The target was glucose-6-phosphate 1-epimerase from Kickxellaceae.

Target sequence: MSVEKINSSDGSLERIILKGQNKSSVEIYLYGATVTSWKSGGRERLFLSSQAKLDGSKAIRGGIPLVFPQFGPGELPQHGFARTRKWEFLDAFEHGESMVAQFRLTENEETLASKWPYKFILNYTVDLTATTLSTIIKYENTDTREFSFTSLMHTYFRVPDISSTVVRGLEGSLYANKITGADNVAEDRENVMIAENEDRVYINVPDTVSIKYGKEQVSVRRFNFEDVVLWNPWAEKAAEMSDFGDNEFKNMICVEPGTVSNRISLRPGQVISCGQLLAVNDVLA

Starting minibinder sequence: MKIKLFFDPDDPKLKDVVGRKYEEELKKIPADTVEVYYSKTDNELLFILWSKDNRVVAVLTKKVN

A model of the two together, with the target as the first chain:
Amino acid sequence: MSVEKINSSDGSLERIILKGQNKSSVEIYLYGATVTSWKSGGRERLFLSSQAKLDGSKAIRGGIPLVFPQFGPGELPQHGFARTRKWEFLDAFEHGESMVAQFRLTENEETLASKWPYKFILNYTVDLTATTLSTIIKYENTDTREFSFTSLMHTYFRVPDISSTVVRGLEGSLYANKITGADNVAEDRENVMIAENEDRVYINVPDTVSIKYGKEQVSVRRFNFEDVVLWNPWAEKAAEMSDFGDNEFKNMICVEPGTVSNRISLRPGQVISCGQLLAVNDVLA
Amino acid sequence: MKIKLFFDPDDPKLKDVVGRKYEEELKKIPADTVEVYYSKTDNELLFILWSKDNRVVAVLTKKVN
């Protein structure tokens, strides 16, 4: 098991690679603290667009972008600033069968001049085992004022074919359809499939949702994130994005734990942790 | 070590978790706080152990028998 630290051309640290057991690995860019690759059993589990910009010029299109303090459009740029800032690398180490990497983000002059001008600490941890990837963020209010935010882990899963990909665990949930404007819609399908542009915010979701394709399955277990967003841009929206290959929508699905239907509020000195545990499983009948 | 439970400690399925079943394993890990989550879907506990400065020390999972 090993840690590799990779510098950019200017000599500064750019990214971390953790290598675990059984051909497992995770790659994290300091820009956005964005996980860009997760392998388990030598197979890539995340989608990264072939057109993604990895030079810090814009948010990385793929992997696990971190959305904070704003989900979607609003008074800040879409999805807030966490995914477009370089995070501080704190440490990487082996613990038991895990490889662990830790990152930190705090306020700066730019964020204090923004429409969300609060002091905070985000501590982000990536924990890799042979079959799991845990991503955990702790939010701390270091300001003298109470603040609120929305936040989400925008995970892009790599799939062989979106048309045969099934999401399970959403039956009995309610969703808002951001495409049609419908709200409080009951999800009554055991097997949720995507066949068009899809942008749904699910609430009342069971704690584990799974993504099934062929004989493979990835489970998404969340904690303290209340919601799950389901997204695929489909052909037309993909073609409109300069950082997304026109046909690559066929090879990805986003299943995104977050708290976006409500806001998280923290009083001065208060902390909360949220995250996900991703696990590779064989598909059983 | 401070223990935060994110499930009903009176749940009959889980009531022994609060103080005993995993205590010896947790004591071996130098941490300030442990957060304990339960997954109904997986019937599994998740332990996240934190340092005093809010950094993860360990992540553990255990099946509920």

All structures and effects on binding described here were predicted by computation, not measured.

The first mutant swapped binder Glu35 to Asp and Glu44 to Pro, and ranked far below its parent, the starting design. Glu35 had hydrogen-bonded to target Ser273, while Glu44 held target Arg221 through a salt bridge and a backbone hydrogen bond. No reliable complex emerged. Asp has less reach and proline disrupts strands, so either swap could have been responsible.

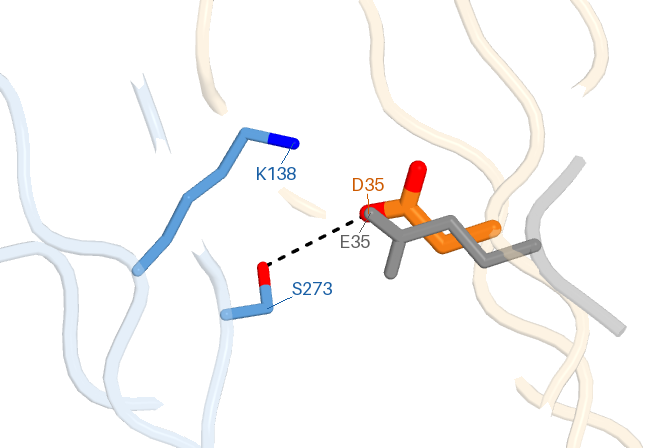
Glu35 to Asp beside target Lys138 and Ser273, with the old side chain gray, the new one orange and target residues blue. The close-ups each come from a single predicted structure, whose polar contacts are dashed; the text counts only contacts that most of the models share.

Changing binder Tyr37 to Leu and Ile48 to Asp brought a large predicted loss and left the binding mode uncertain. Tyr37 had lain against target Phe223 and Asn224, hydrogen-bonding to Asn224 and Ser273, and Ile48 had covered target Ile136 and Phe223. Losing the hydroxyl and putting a charge on that greasy patch were both plausible costs.

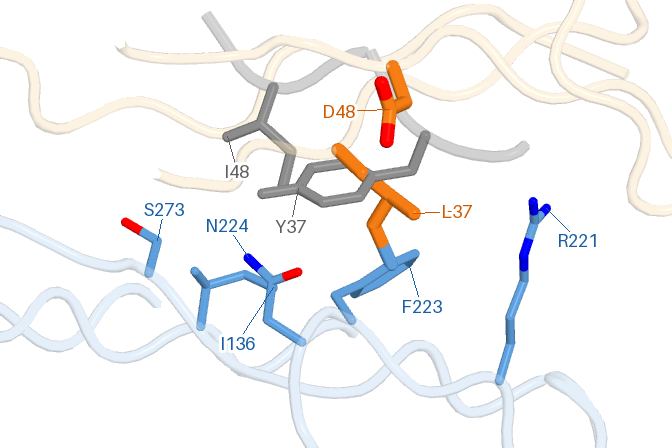
Tyr37 to Leu and Ile48 to Asp near target Ile136, Phe223, Asn224 and Ser273.

Binder Glu35 to His with Asn54 to Ser was strongly disfavored by the calculation, which could not place the mutant dependably. Asn54 had hydrogen-bonded to target Lys138 and Glu140, with a backbone bond to Asn123. Serine may have been too short for that network, though Glu35's bond to target Ser273 was also at stake.

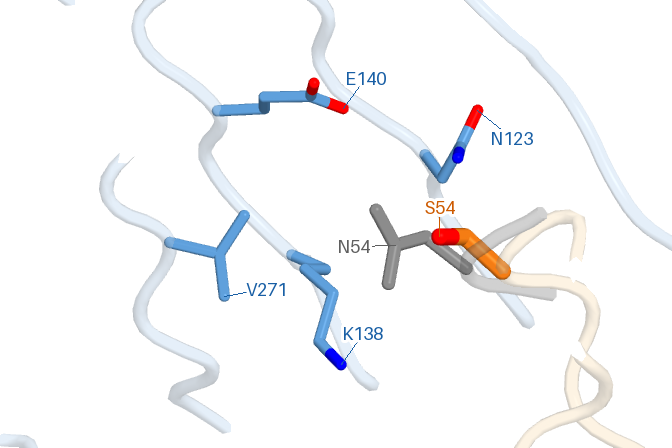
Asn54 to Ser, overlaid on the parent's pose, with target Asn123, Lys138 and Glu140.

When binder Asp53 was swapped to Leu, predicted affinity fell. This loop aspartate had only grazed target Arg104 and Asn123, and leucine grazed Asn123 alone. Such faint contacts did not explain the drop.

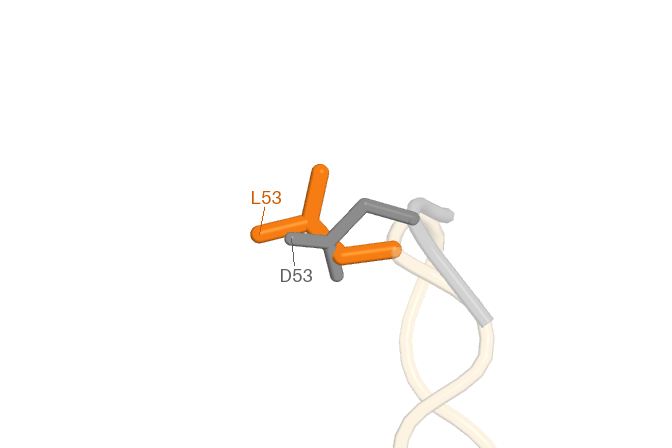
Asp53 to Leu, with no target residue near enough to draw.

Binder Asn54 to Asp was predicted to diminish binding sharply, and no convincing pose remained. The swap kept the side chain's size but traded a hydrogen-bond donor for a negative charge. That might have suited target Lys138, but it probably repelled target Glu140, whereas the neutral amide could partner both.

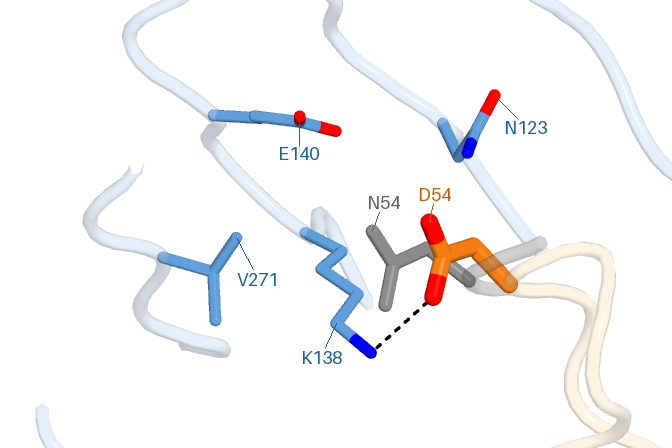
Asn54 to Asp among target Asn123, Lys138, Glu140 and Val271.

The next mutant combined binder Tyr37 to Lys, Ser39 to Tyr, Val57 to Ala and Ala58 to Ile. It ranked far lower, with its placement unresolved. Ser39 had hydrogen-bonded to target Asp207 while resting against Arg221, where a tyrosine might not fit, and the ring at binder position 37 was removed too. Val57 and Ala58 had only brushed the target around His95. No single swap could be blamed.

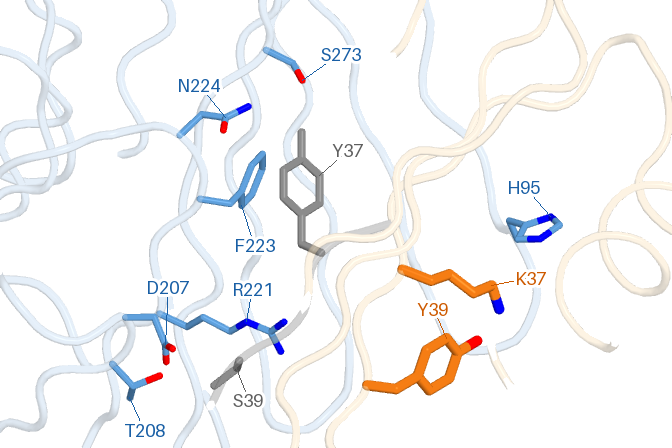
Tyr37 to Lys and Ser39 to Tyr, overlaid on the parent's pose, with target Asp207, Arg221, Phe223 and Asn224.

Binder Val57 to Thr gave a predicted loss. Valine had lightly touched target Phe93 and His95, and the threonine mutant made a backbone hydrogen bond to His95. The contacts offered no clear cause, but showed that an extra hydrogen bond need not improve a design.

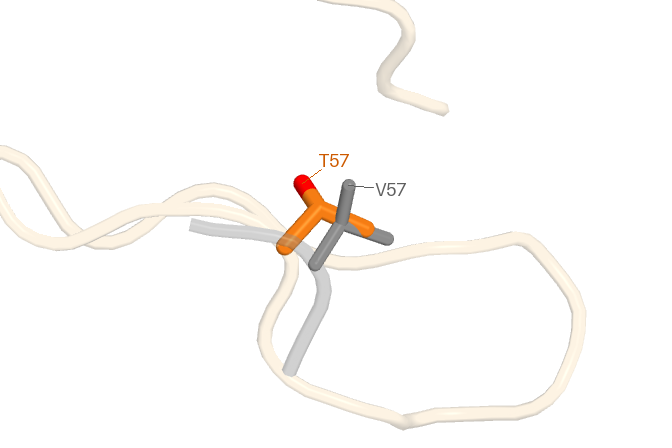
Val57 to Thr, with no target residue within drawing distance.

With binder Val56 to His and Ala58 to Thr, predicted affinity fell steeply and the complex could not be modelled with confidence. Val56 had nestled against target Thr125 and made a backbone hydrogen bond to Gln102. A larger, more polar ring may have upset that fit, although the swap at 58 could also have contributed.

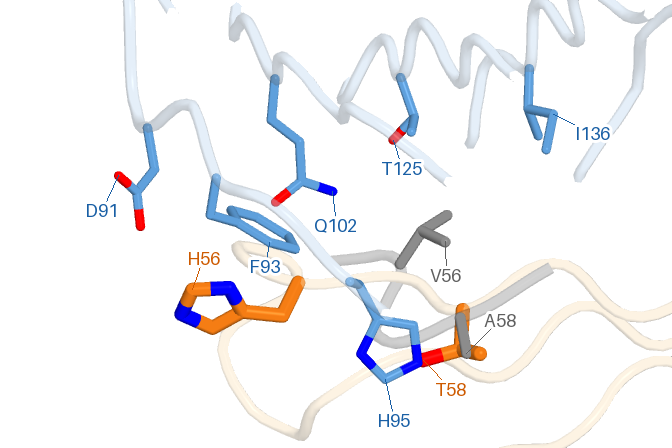
Val56 to His and Ala58 to Thr near target His95, Gln102, Thr125 and Ile136.

Binder Tyr37 to Pro, Leu46 to Ile, Ile48 to Leu and Ala58 to Val were together heavily disfavored by the calculation. The original residues at 37, 46 and 48 had all pressed on target Phe223, and the mutant had no trustworthy pose. Every replacement was hydrophobic, which suggested that side-chain shape or an undistorted strand mattered as well.

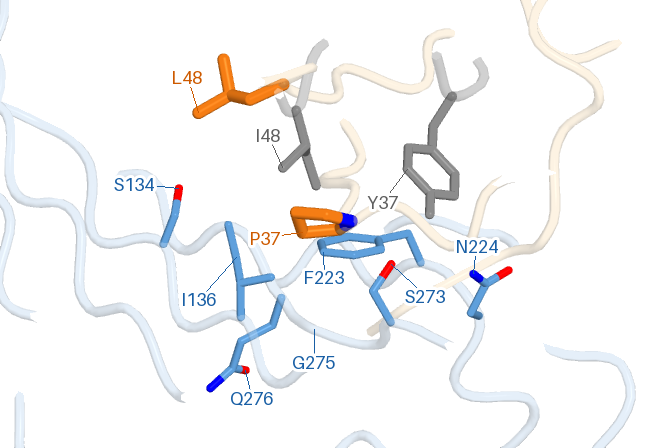
Tyr37 to Pro and Ile48 to Leu, overlaid on the parent's pose, with target Ile136, Phe223, Asn224 and Ser273.

Binder Lys15 to Leu with Tyr38 to Phe gave a predicted gain, and this mutant became the parent. Position 15, on the helix, made no lasting target contact with either residue. Tyr38 had skimmed target Asp207 and Arg221, whereas Phe38 skimmed only Asp207, and binder Tyr37 lost its packing against target Asn224. These contacts did not account for the gain, which may have arisen within the binder's own fold.

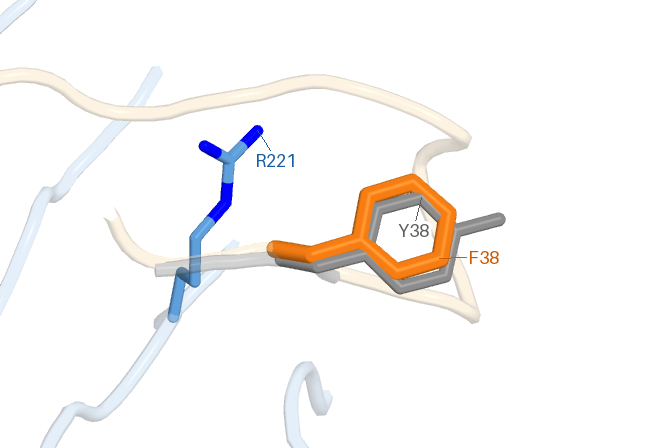
Tyr38 to Phe beside target Arg221.

On that parent, binder Phe6 to Leu, Phe38 to Asn, Glu44 to Gln and Val56 to His produced a large predicted loss, with no settled binding mode. Both phenylalanines had been marginal to the interface, but Gln44 lacked the charge for the salt bridge to target Arg221. Histidine again replaced the valine against target Thr125, making it a suspect, though still not an isolated one.

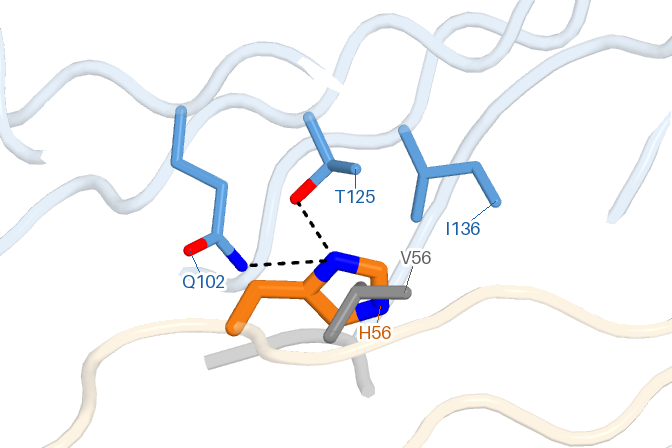
Val56 to His with target Gln102, Thr125 and Ile136.

A mutant carrying binder Tyr37 to Met, Ser39 to Gln, Glu44 to Tyr and Val59 to Arg ranked much lower and could not be positioned reliably. Val59 had leaned on target Asp127, so arginine might have offered charge pairing. Any such benefit was apparently outweighed, perhaps by disturbed contacts with target Phe223, Asp207 and Arg221.

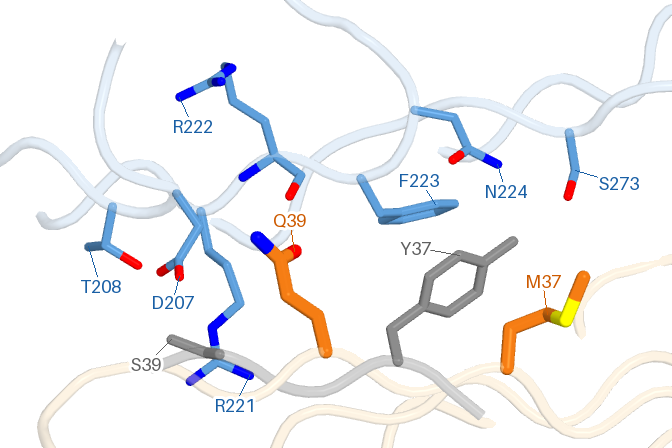
Ser39 to Gln and Tyr37 to Met, overlaid on the parent's pose, with target Asp207, Arg221, Phe223 and Asn224.

Binder Lys21 to Phe, Phe38 back to Tyr, Asp42 to Glu and Glu44 to Arg were jointly predicted to boost binding, and were carried forward. Glu42 still lay against target Thr208 and avoided Asp42's close approach to the like-charged target Asp207, but gave up a hydrogen bond to Thr208 and a salt bridge to Arg221. Arg44 made a backbone hydrogen bond to target Arg221 in place of Glu44's packing and salt bridge. Arg221 also gained a backbone bond from binder Tyr37 and packing from binder Leu46. Binder position 21 had no consistent target contact, and 38 stayed peripheral. Reduced repulsion and better backbone pairing may have helped, but the swaps were not tested separately.

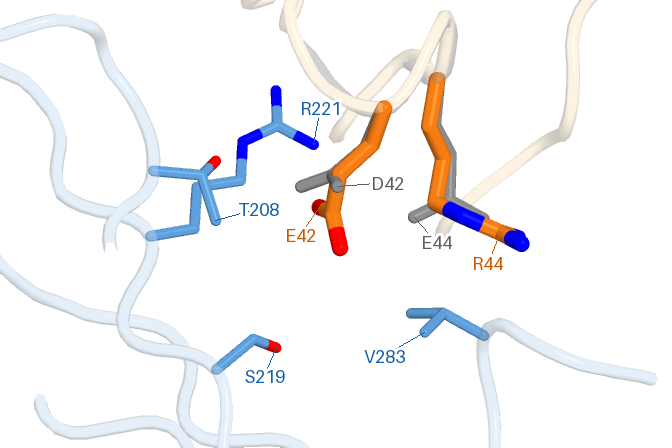
Asp42 to Glu and Glu44 to Arg near target Thr208, Ser219 and Arg221.

Swapping binder Leu46 to Ala and Arg55 to Asn in the new parent was predicted to diminish binding greatly, leaving no credible pose. Leu46 had spanned target Arg221 and Phe223, while Arg55 lay along target Leu90 and Gln102 and hydrogen-bonded to the latter. The shorter side chains probably could not cover those surfaces.

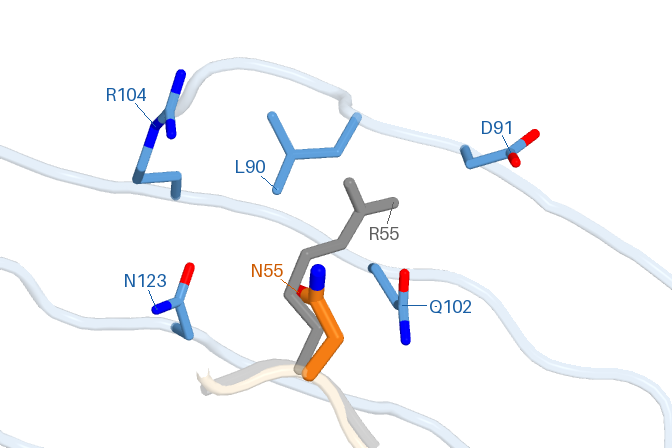
Arg55 to Asn near target Leu90, Gln102 and Arg104.

Binder Asp53 to Asn with Ala58 to Gly ranked far lower. Asn53 lost the slight contact with target Asn123, and binder Asn54 lost its backbone bond to that residue. Ala58 had by now settled against target His95, which glycine hardly reached, although binder Val57 gained a backbone bond to it. A shifted loop or a more flexible strand could have caused the loss.

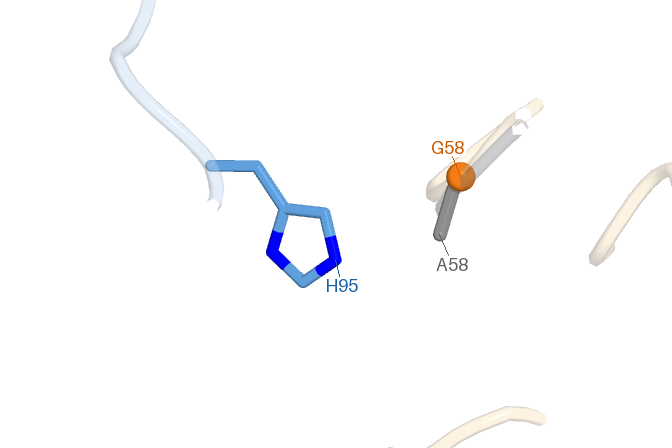
Ala58 to Gly beside target His95.

With binder Trp50 to Phe, predicted affinity rose, and the swap was kept. Tryptophan had contacted target Ile136, Lys138 and Ser273, while phenylalanine rested on Lys138 alone. However, binder Glu35 gained a salt bridge to Lys138, and binder Asp53 a backbone hydrogen bond to target Asn123. The smaller ring may have let these polar partners draw together.

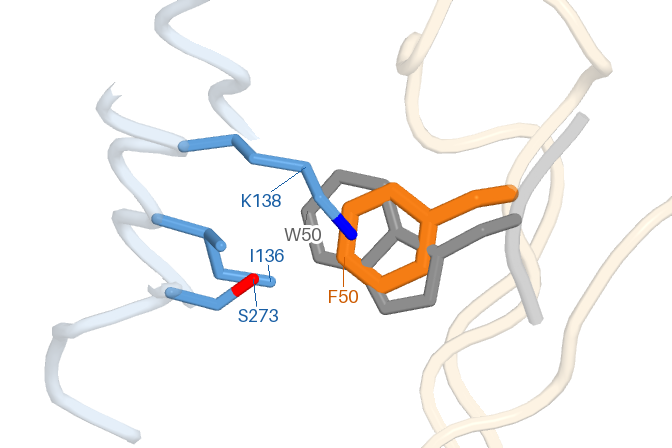
Trp50 to Phe with target Ile136, Lys138 and Ser273.

That mutant was the best overall, ranking far above the start with a confidently predicted interface. It carried Lys15 to Leu, Lys21 to Phe, Asp42 to Glu, Glu44 to Arg and Trp50 to Phe.

Final sequence: MKIKLFFDPDDPKLLDVVGRFYEEELKKIPADTVEVYYSKTENRLLFILFSKDNRVVAVLTKKVN

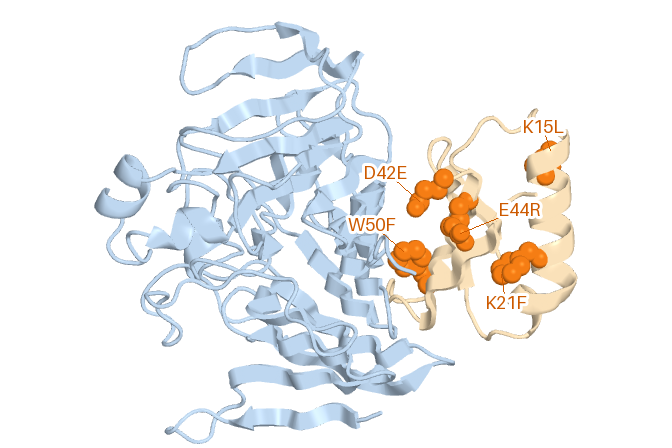
The final complex, with the target pale blue, the binder pale orange and side chains that differ from the start as orange spheres.

Overall, the predictions favored a binder whose strands covered target Phe223 and Ile136 with an aromatic Tyr37 and aliphatic Leu46 and Ile48. Beside target Lys138, they preferred Phe to Trp at binder position 50, flanked by an acidic Glu35 and a neutral Asn54 that could bond to target Glu140. Along one edge of the final model, a small Ser39 and binder Lys40 and Thr41 hydrogen-bonded to target Asp207, while target Arg221 made backbone bonds with binder Tyr37 and Arg44 and a renewed salt bridge with position 42, now Glu. An acid at 44 was therefore dispensable. Elsewhere, the binder's long Arg55 covered target Leu90 and Gln102, and its compact Val56, Ala58 and Val59 met target Thr125, His95 and Asp127, respectively.

The clearest binder swaps to avoid, each disfavored on its own, were Asn54 to Asp, Asp53 to Leu and Val57 to Thr. On evidence from combined swaps only, the predictions also argued against proline or glycine in the contacting strands, charged or truncated side chains over target Phe223, and extra bulk at binder positions 39 and 56.